# Side-chain changes in a minibinder for a DUF1877 protein

The target, a DUF1877 domain-containing protein from Actinomycetes: MPATGRHRPSRLVRRLSEVRGILPAMGMIFVGRRLDAAEQQRLLTDHSRTADLIHGGNAPDLDLDKAWHAIHYLLAGAAWETTTGAGEAILGGDPIGSDVGYGSARLLGPAQVRAVAAGLEPVTVGTLRSRYDSAALGAADIYPDIWDDDEEEFDTYLAPYVDELRSFYLAAAGAGEAVLLAVV

The starting 70-residue minibinder: QNVLKQYHHFSLFEKFVEKGLSDEEIYAQMKARLPTFTPEEIESLIEILEKNGSEDAKKLIEIVRKIAAE

This is the structural model for those sequences.
């Protein structure tokens, strides 16, 4: 008897399944908003504004999909701890407001945004590609647990998000802005 | 401070159940991971699970408390 092969669902099918809740996997999507000075002041005056900023219908300024944990790991060298500068880009900031999905949003003020942007400025796709080790990501339980034995995942999935993250922080820093991050 | 680690580990537990791991195998998988949690992270995990209230959440609470008692 020949060996039976298994069909793997496409990433689109897996993503739709997670959104609909048919399978037990959670869809934890990372989004970011740039906040100008007026928006930041209104948020600091009334923390309940986080819900509208995160869920209010406008497309987010940054959407990393499910790539956030792998990118954090490559930037910080640890699954759940931050490091200074670039290593705060994903899991840094201070909690603000109530639960918006998977916890409260997190705010980085303009000085923190500048520090993260400065750390990200020299970080290229090539820099993070050189750190990518699929077995290490698998061993570290990096969400969403698809990285082990998949050497192409960096090039096919992660790489564009690295550029988007870098651009988001550089633009915010250049404008003197804060950013609001959330996982929804 | 963030609760993403806790939500991720609940998702891992549910994947183990979906894969058909035995109660003993699931216990071992969670025991291998929970030492990486601070006491505050354990408390927040339990709070998240209590708010969820599903049978899976209740089962994981029992596992977390058993491991914490050891």

The site is built mostly from target loops. It offers hydrophobic and aromatic side chains (Met26, Met28, Trp68, Trp80, Tyr102, Tyr143, Val183) alongside the acidic Asp141 and Asp145. The binder lays its first helix across this surface and reaches Asp141 from its second.

All structures and binding outcomes here are computed, not measured. Each variant is compared with the parent sequence, meaning the best design so far, and each change is made in the binder.

## Variant 1: L4K, H8L, H9G

All three positions lie in helix 1. Leu4 rests against target Met28, Trp68, Trp80, Tyr102 and Val183, while His9 grazes Trp80. His8 touches target Trp80 and Tyr143 and hydrogen-bonds to the Asp141 backbone.

Modeling suggests that the binder loses much of its affinity. It docks differently, with Lys4 touching only target Trp80 and neither Leu8 nor Gly9 holding a contact. A charge among hydrophobic groups may be costly, as may a helix-loosening glycine, but the effects cannot be separated.

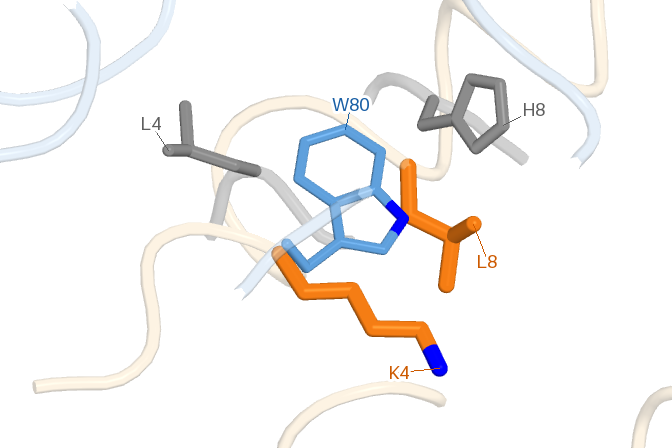
L4K and H8L near target Trp80, with the old binder laid onto the new pose; old side chains are gray, new ones orange and target residues blue. In every panel, a dashed line is a polar contact in that particular model; some don't hold up in repeat predictions, and the text doesn't count them.

## Variant 2: K5L, H8K, E14M

In helix 1, Lys5 leans on target Trp80, His8 spans Trp80, Tyr143 and the Asp141 backbone, and Glu14 brushes Pro24 and Met26.

The variant shows a large predicted loss of affinity. Leu5 keeps the contact with target Trp80, and Lys8 preserves the histidine's partners while adding a salt bridge to Asp145. Met14 has no steady partner, and binder Leu4 loses target Met28. These contacts do not readily explain so large a drop.

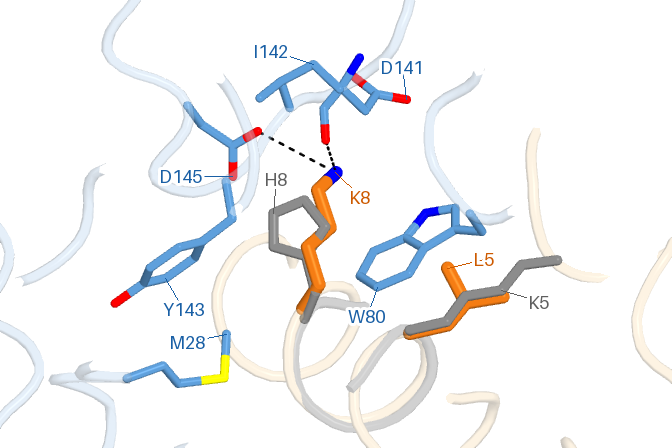
H8K and K5L with target Met28, Trp80, Asp141, Tyr143 and Asp145.

## Variant 3: V3A, L4K, H8Y

Val3, just before helix 1, skims target Tyr102 and Gly103. Leu4 sits in the hydrophobic cluster around target Trp68, and His8 lies against Trp80 and Tyr143.

These changes are expected to weaken binding greatly, and no reliable docking emerges. Lysine at position 4, shared with variant 1, is a suspect, though neither variant isolates it.

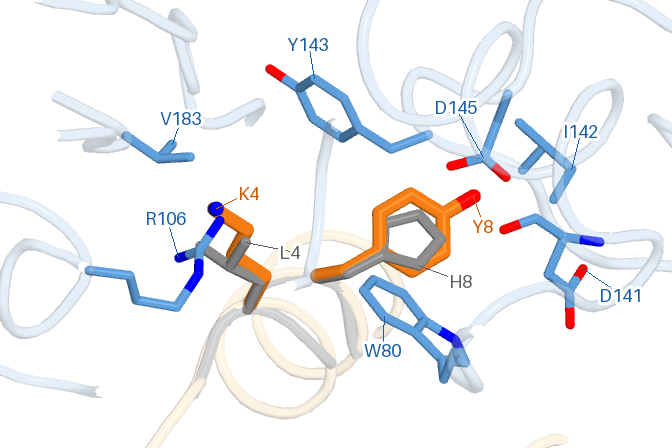
H8Y and L4K laid onto the parent's pose, near target Trp80, Asp141, Tyr143 and Val183.

## Variant 4: S11W

Ser11, in helix 1, touches only target Met26.

With S11W, predicted binding rises above that of the parent sequence. Trp11 keeps target Met26 and also reaches Tyr143, Pro144 and Asp145. Binder His8 gains packing against target Asp141, while binder Tyr7 loses Met28. The broad indole ring probably covers surface that serine is too small to reach. S11W is carried forward into the parent sequence.

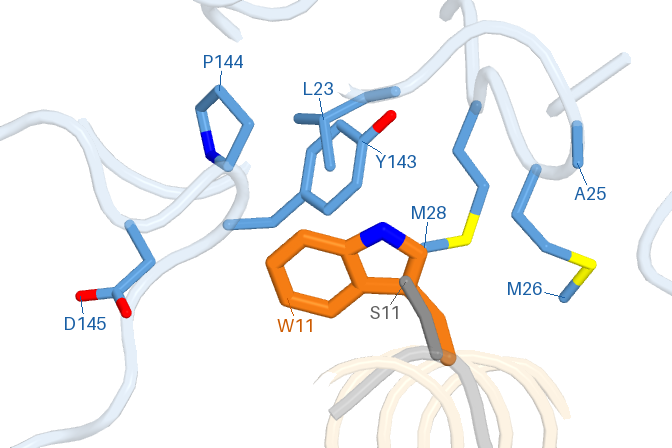
S11W with target Met26, Met28, Tyr143, Pro144 and Asp145.

## Variant 5: F10M, R33Y, K51M

Phe10 in helix 1 lightly touches target Met26, Arg33 in helix 2 forms a salt bridge with target Asp141, and Lys51 in helix 3 grazes target Asp99.

In the model, the binder loses much of its affinity and finds no dependable pose. Tyrosine cannot replace arginine's positive charge, which is a plausible cause, but the other changes may contribute.

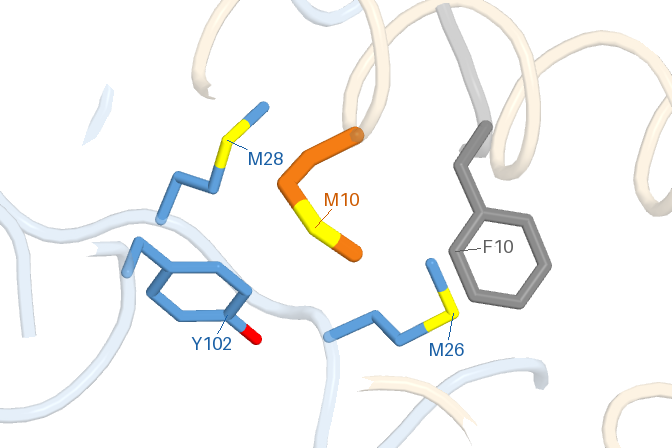
F10M near target Met26, Met28 and Tyr102.

## Variant 6: L4W, K5M, L12H

Along helix 1, Leu4 now contacts target Trp68, Trp80 and Val183, Lys5 contacts Trp80, and Leu12 contacts Asp141.

The predicted result is a steep loss of affinity, with the binder's placement uncertain. Tryptophan may be too bulky for the space leucine occupies, although it is not tested alone.

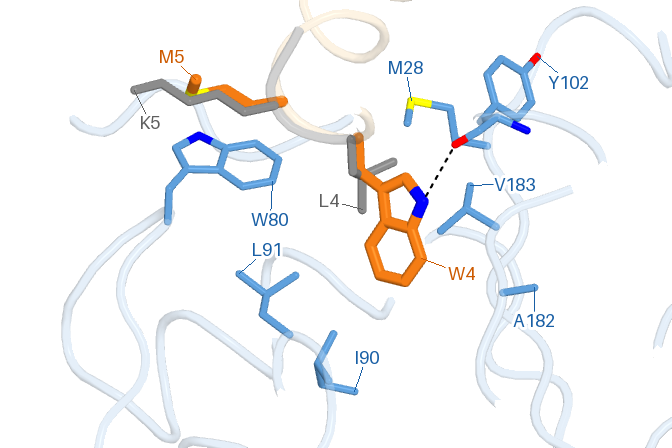
L4W and K5M near target Met28, Trp80, Leu91, Tyr102 and Val183.

## Variant 7: I63E

Ile63, in helix 4, has no lasting contact with the target.

I63E is expected to weaken binding sharply. The pose shifts, with Glu63 forming a salt bridge to target Arg15 and binder Leu49 meeting target Ile22. The isoleucine may support the binder's own helical packing, which a charge would disturb. A new salt bridge in a displaced pose need not signal improvement.

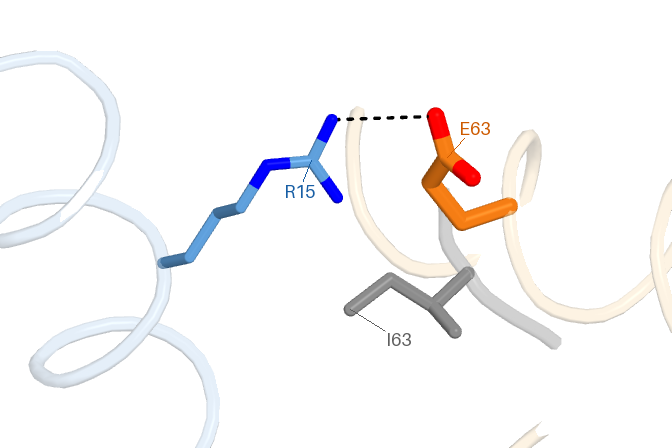
I63E and target Arg15, with the old binder laid onto the new pose.

## Variant 8: K51Y

Lys51, in helix 3, makes only glancing contact with target Asp99.

Computed binding stays level with the parent sequence, which is retained. The pose shifts, and Tyr51 finds no steady partner. The lysine's marginal contact seems to contribute little.

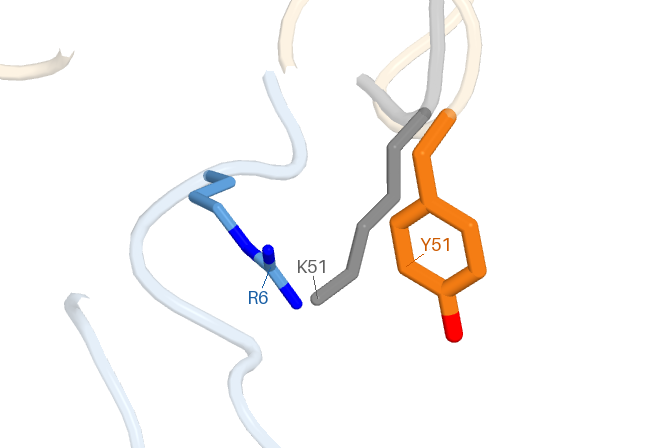
K51Y and target Arg6, with the old binder laid onto the new pose.

## Variant 9: R33H

From helix 2, Arg33 pairs its charge with target Asp141.

Modeling indicates that the binder gives up a great deal of affinity. His33 still touches and hydrogen-bonds to target Asp141, but the salt bridge is gone. Histidine is shorter and mostly neutral, so a hydrogen bond alone appears to be a poor substitute.

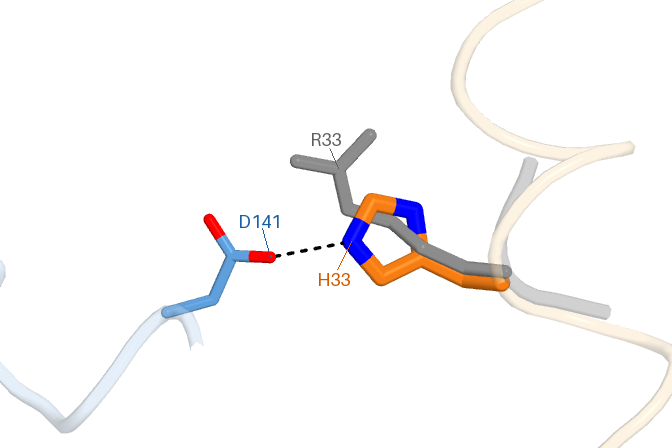
R33H beside target Asp141.

## Variant 10: H8T

His8, in helix 1, contacts target Trp80, Asp141 and Tyr143 and hydrogen-bonds to the Asp141 backbone.

Predicted affinity is about equal, and the parent sequence stands. Thr8 loses target Asp141 but nestles against Met28, Trp68, Trp80 and Tyr143. Binder Tyr7 regains target Met28, and binder Lys15 hydrogen-bonds to the target's Asp145 backbone. These additions may offset the lost bond.

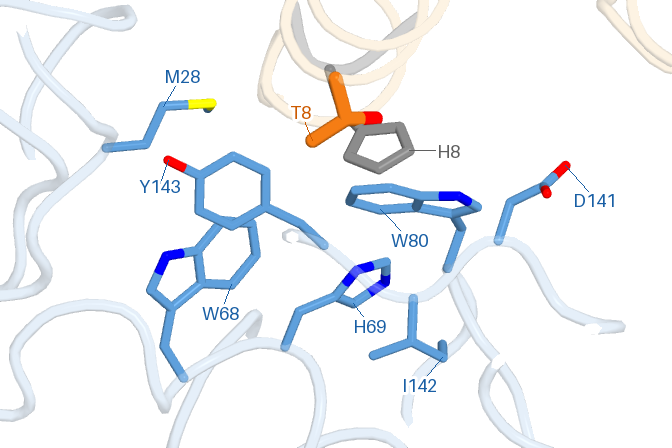
H8T with target Met28, Trp68, Trp80, Asp141 and Tyr143.

## Variant 11: Y7Q

Tyr7, in helix 1, lies against target Tyr102 and hydrogen-bonds to target Asp99.

Y7Q is expected to weaken binding. Gln7 still touches target Tyr102 but loses the bond to Asp99, and a new contact between binder Glu18 and target Ile22 does not compensate. Tyrosine probably suits this spot because it combines an aromatic face with a far-reaching hydroxyl.

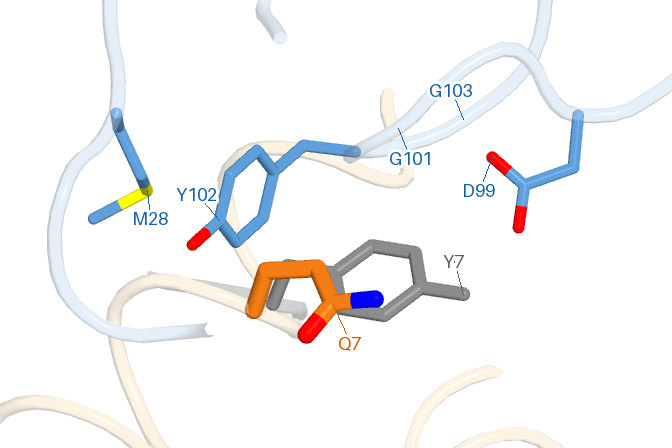
Y7Q with target Met28, Asp99 and Tyr102.

## Variant 12: H8W

The parent's His8 sits between target Trp80 and Tyr143, bonded to the Asp141 backbone.

With H8W, modeled binding is flat, so the parent sequence is kept. Trp8 preserves the hydrogen bond and spreads over target Trp80 and the stretch from Ile142 to Asp145, while binder Trp11 loses target Pro144. The two tryptophans may compete for the same surface. Position 8 appears to tolerate both small and large side chains.

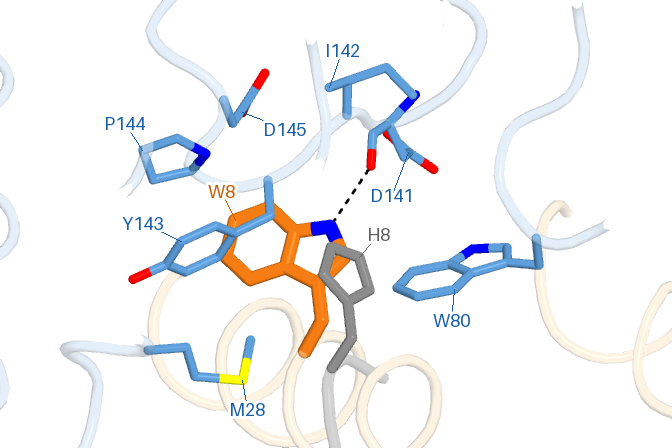
H8W with target Trp80 and the loop from Asp141 to Asp145.

## Variant 13: L4M

Leu4, at the start of helix 1, nestles against target Trp68, Trp80 and Val183.

Modeling suggests that the binder retains its affinity, and the change is not adopted. Met4 keeps those partners and adds target Met28 and Tyr102, while binder Glu18 meets target Ile22. Methionine is hydrophobic and close to leucine in size, so it probably fills the same role.

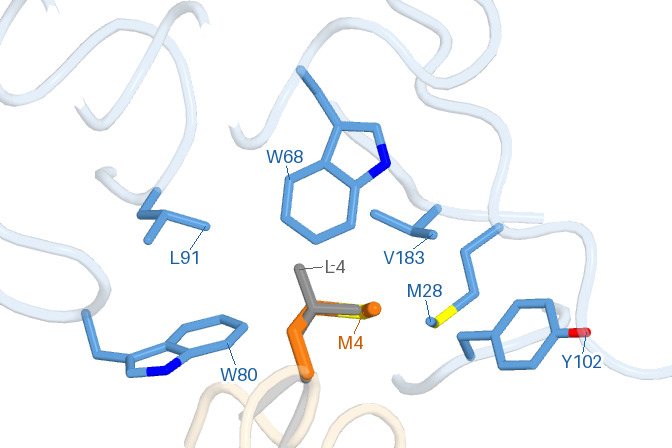
L4M among target Met28, Trp68, Trp80, Tyr102 and Val183.

## Variant 14: L4R

This change again replaces Leu4, the binder's contact with target Trp68, Trp80 and Val183.

The prediction is a large loss of affinity, with no trustworthy pose. Burying a long, charged side chain among hydrophobic groups is probably unfavorable. That reading fits both lysine variants and the tolerance for methionine.

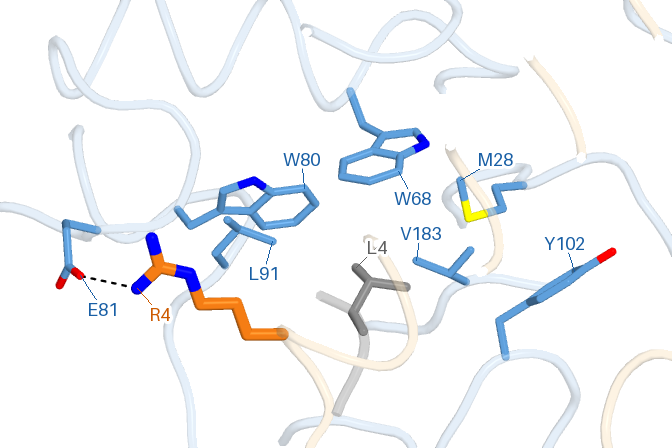
L4R near target Met28, Trp68, Trp80, Tyr102 and Val183.

## Variant 15: R33I

Arg33 supplies the salt bridge from helix 2 to target Asp141.

R33I is expected to weaken binding severely. Ile33 makes no stable contact, and binder His8 also loses its packing against target Asp141. A short hydrocarbon side chain offers a carboxylate neither charge nor hydrogen bonds, which likely explains the loss.

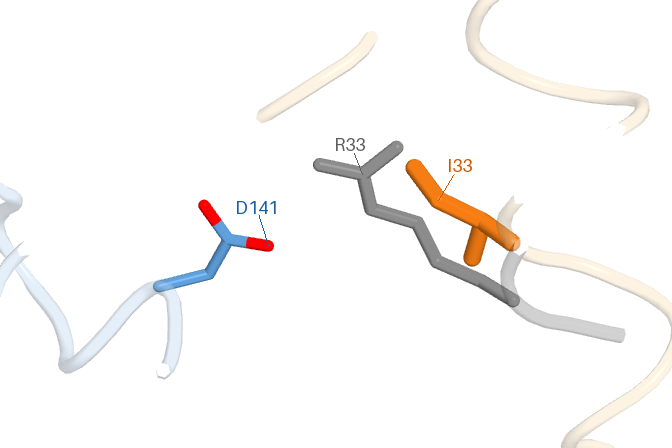
R33I and target Asp141.

## Variant 16: L12I

Leu12, in helix 1, rests on target Asp141.

Predicted binding is about level with the parent sequence, which stays in place. Ile12 keeps the contact, though binder His8 no longer packs against target Asp141. The branching of this aliphatic side chain seems to matter little.

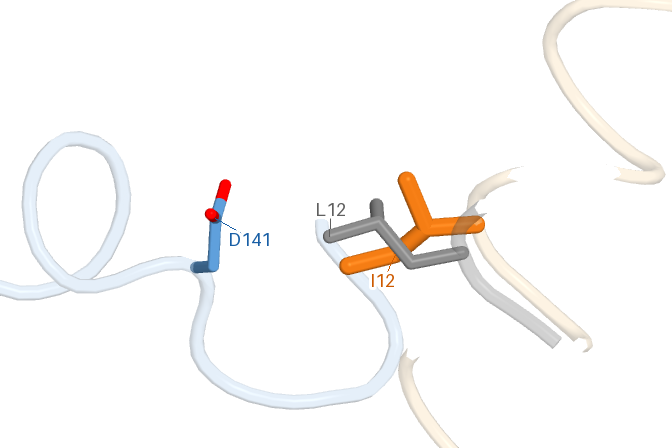
L12I beside target Asp141.

## Variant 17: R33K

In the parent sequence, the guanidinium group of Arg33 pairs with target Asp141.

In the model, the binder loses affinity, though less than with histidine or isoleucine. Lys33 keeps the salt bridge, and binder Trp11 gains target Val19. However, binder His8 loses its packing on target Asp141, and binder Lys15 loses its salt bridge to target Asp145. Charge seems to supply only part of what is needed; arginine's reach and paired hydrogen-bond donors may supply the rest.

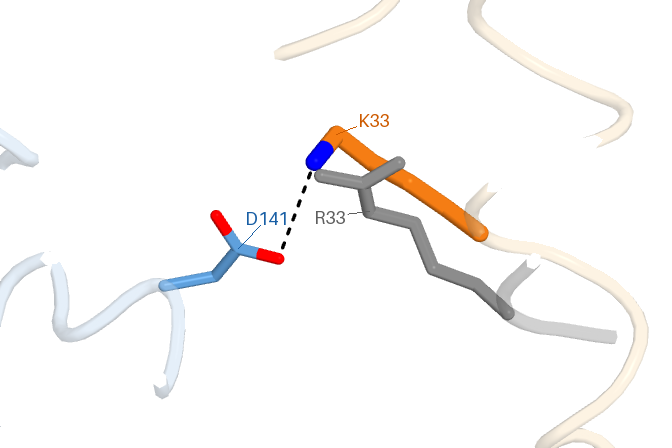
R33K beside target Asp141.

## Variant 18: N2D, K5R, H9Q

Asn2, in the N-terminal loop, grazes target Arg106. Lys5 and His9, in helix 1, both lie against target Trp80.

The variant shows a predicted gain in affinity. Asp2 forms a salt bridge with target Arg106, Arg5 stays on Trp80, and Gln9 has no steady partner. Binder Gln1 gains a backbone hydrogen bond with target Ser104, binder His8 meets target His69, and binder Glu18 meets target Ile22. The new charge pair may secure the N-terminus, but no single change can be credited. All three are carried forward.

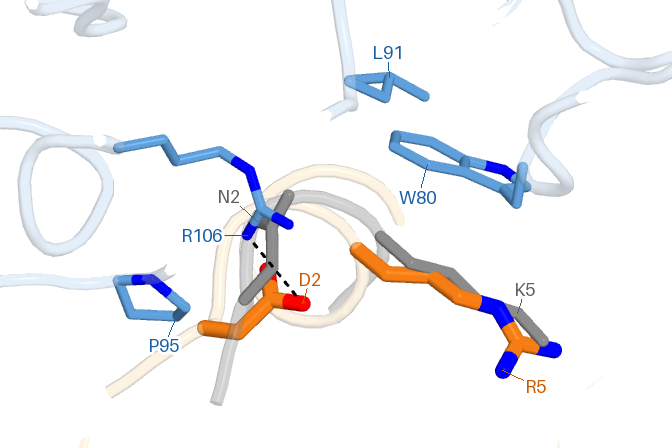
N2D and K5R with target Trp80, Leu91, Pro95 and Arg106.

## The resulting design

The best design overall: QDVLRQYHQFWLFEKFVEKGLSDEEIYAQMKARLPTFTPEEIESLIEILEKNGSEDAKKLIEIVRKIAAE

It carries N2D, K5R, H9Q and S11W. Its predicted binding is far better than that of the starting design, and its interface is modeled with confidence.

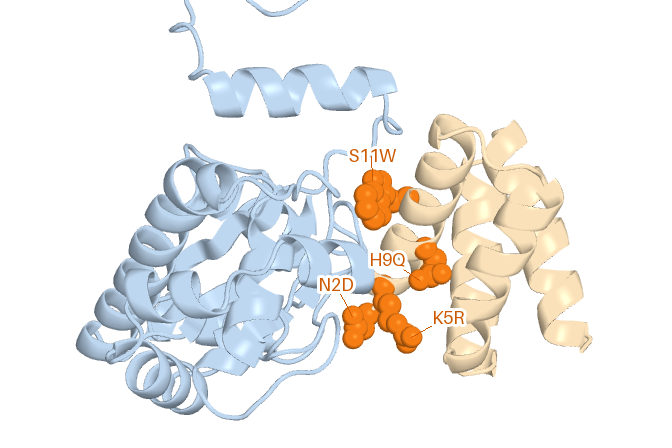
The whole final complex, with the target pale blue, the binder pale orange and side chains that differ from the start shown as orange spheres.

## What this target wants from a binder

The predictions favor a first helix that covers the target's hydrophobic surface. Binder position 4 needs a medium-sized hydrophobic side chain, leucine or methionine, against target Trp68, Trp80 and Val183. Position 7 prefers tyrosine to glutamine beside target Asp99 and Tyr102. Position 11 benefits from tryptophan, which spans target Met26 and the Tyr143 to Asp145 loop. Position 8 accepts histidine, threonine or tryptophan, and position 12 accepts leucine or isoleucine.

Around this core, the predictions favor complementary charges, most clearly binder Arg33 against target Asp141. The final model also pairs binder Lys15 and Lys19 with target Asp145, and binder Asp2 with target Arg106, though none of these is tested alone.

The models argue against a positive charge at binder position 4, against replacing Arg33 even with lysine, and against glutamate at position 63, although Ile63 has no steady contact with the target. Extra contacts do not by themselves bring a predicted gain.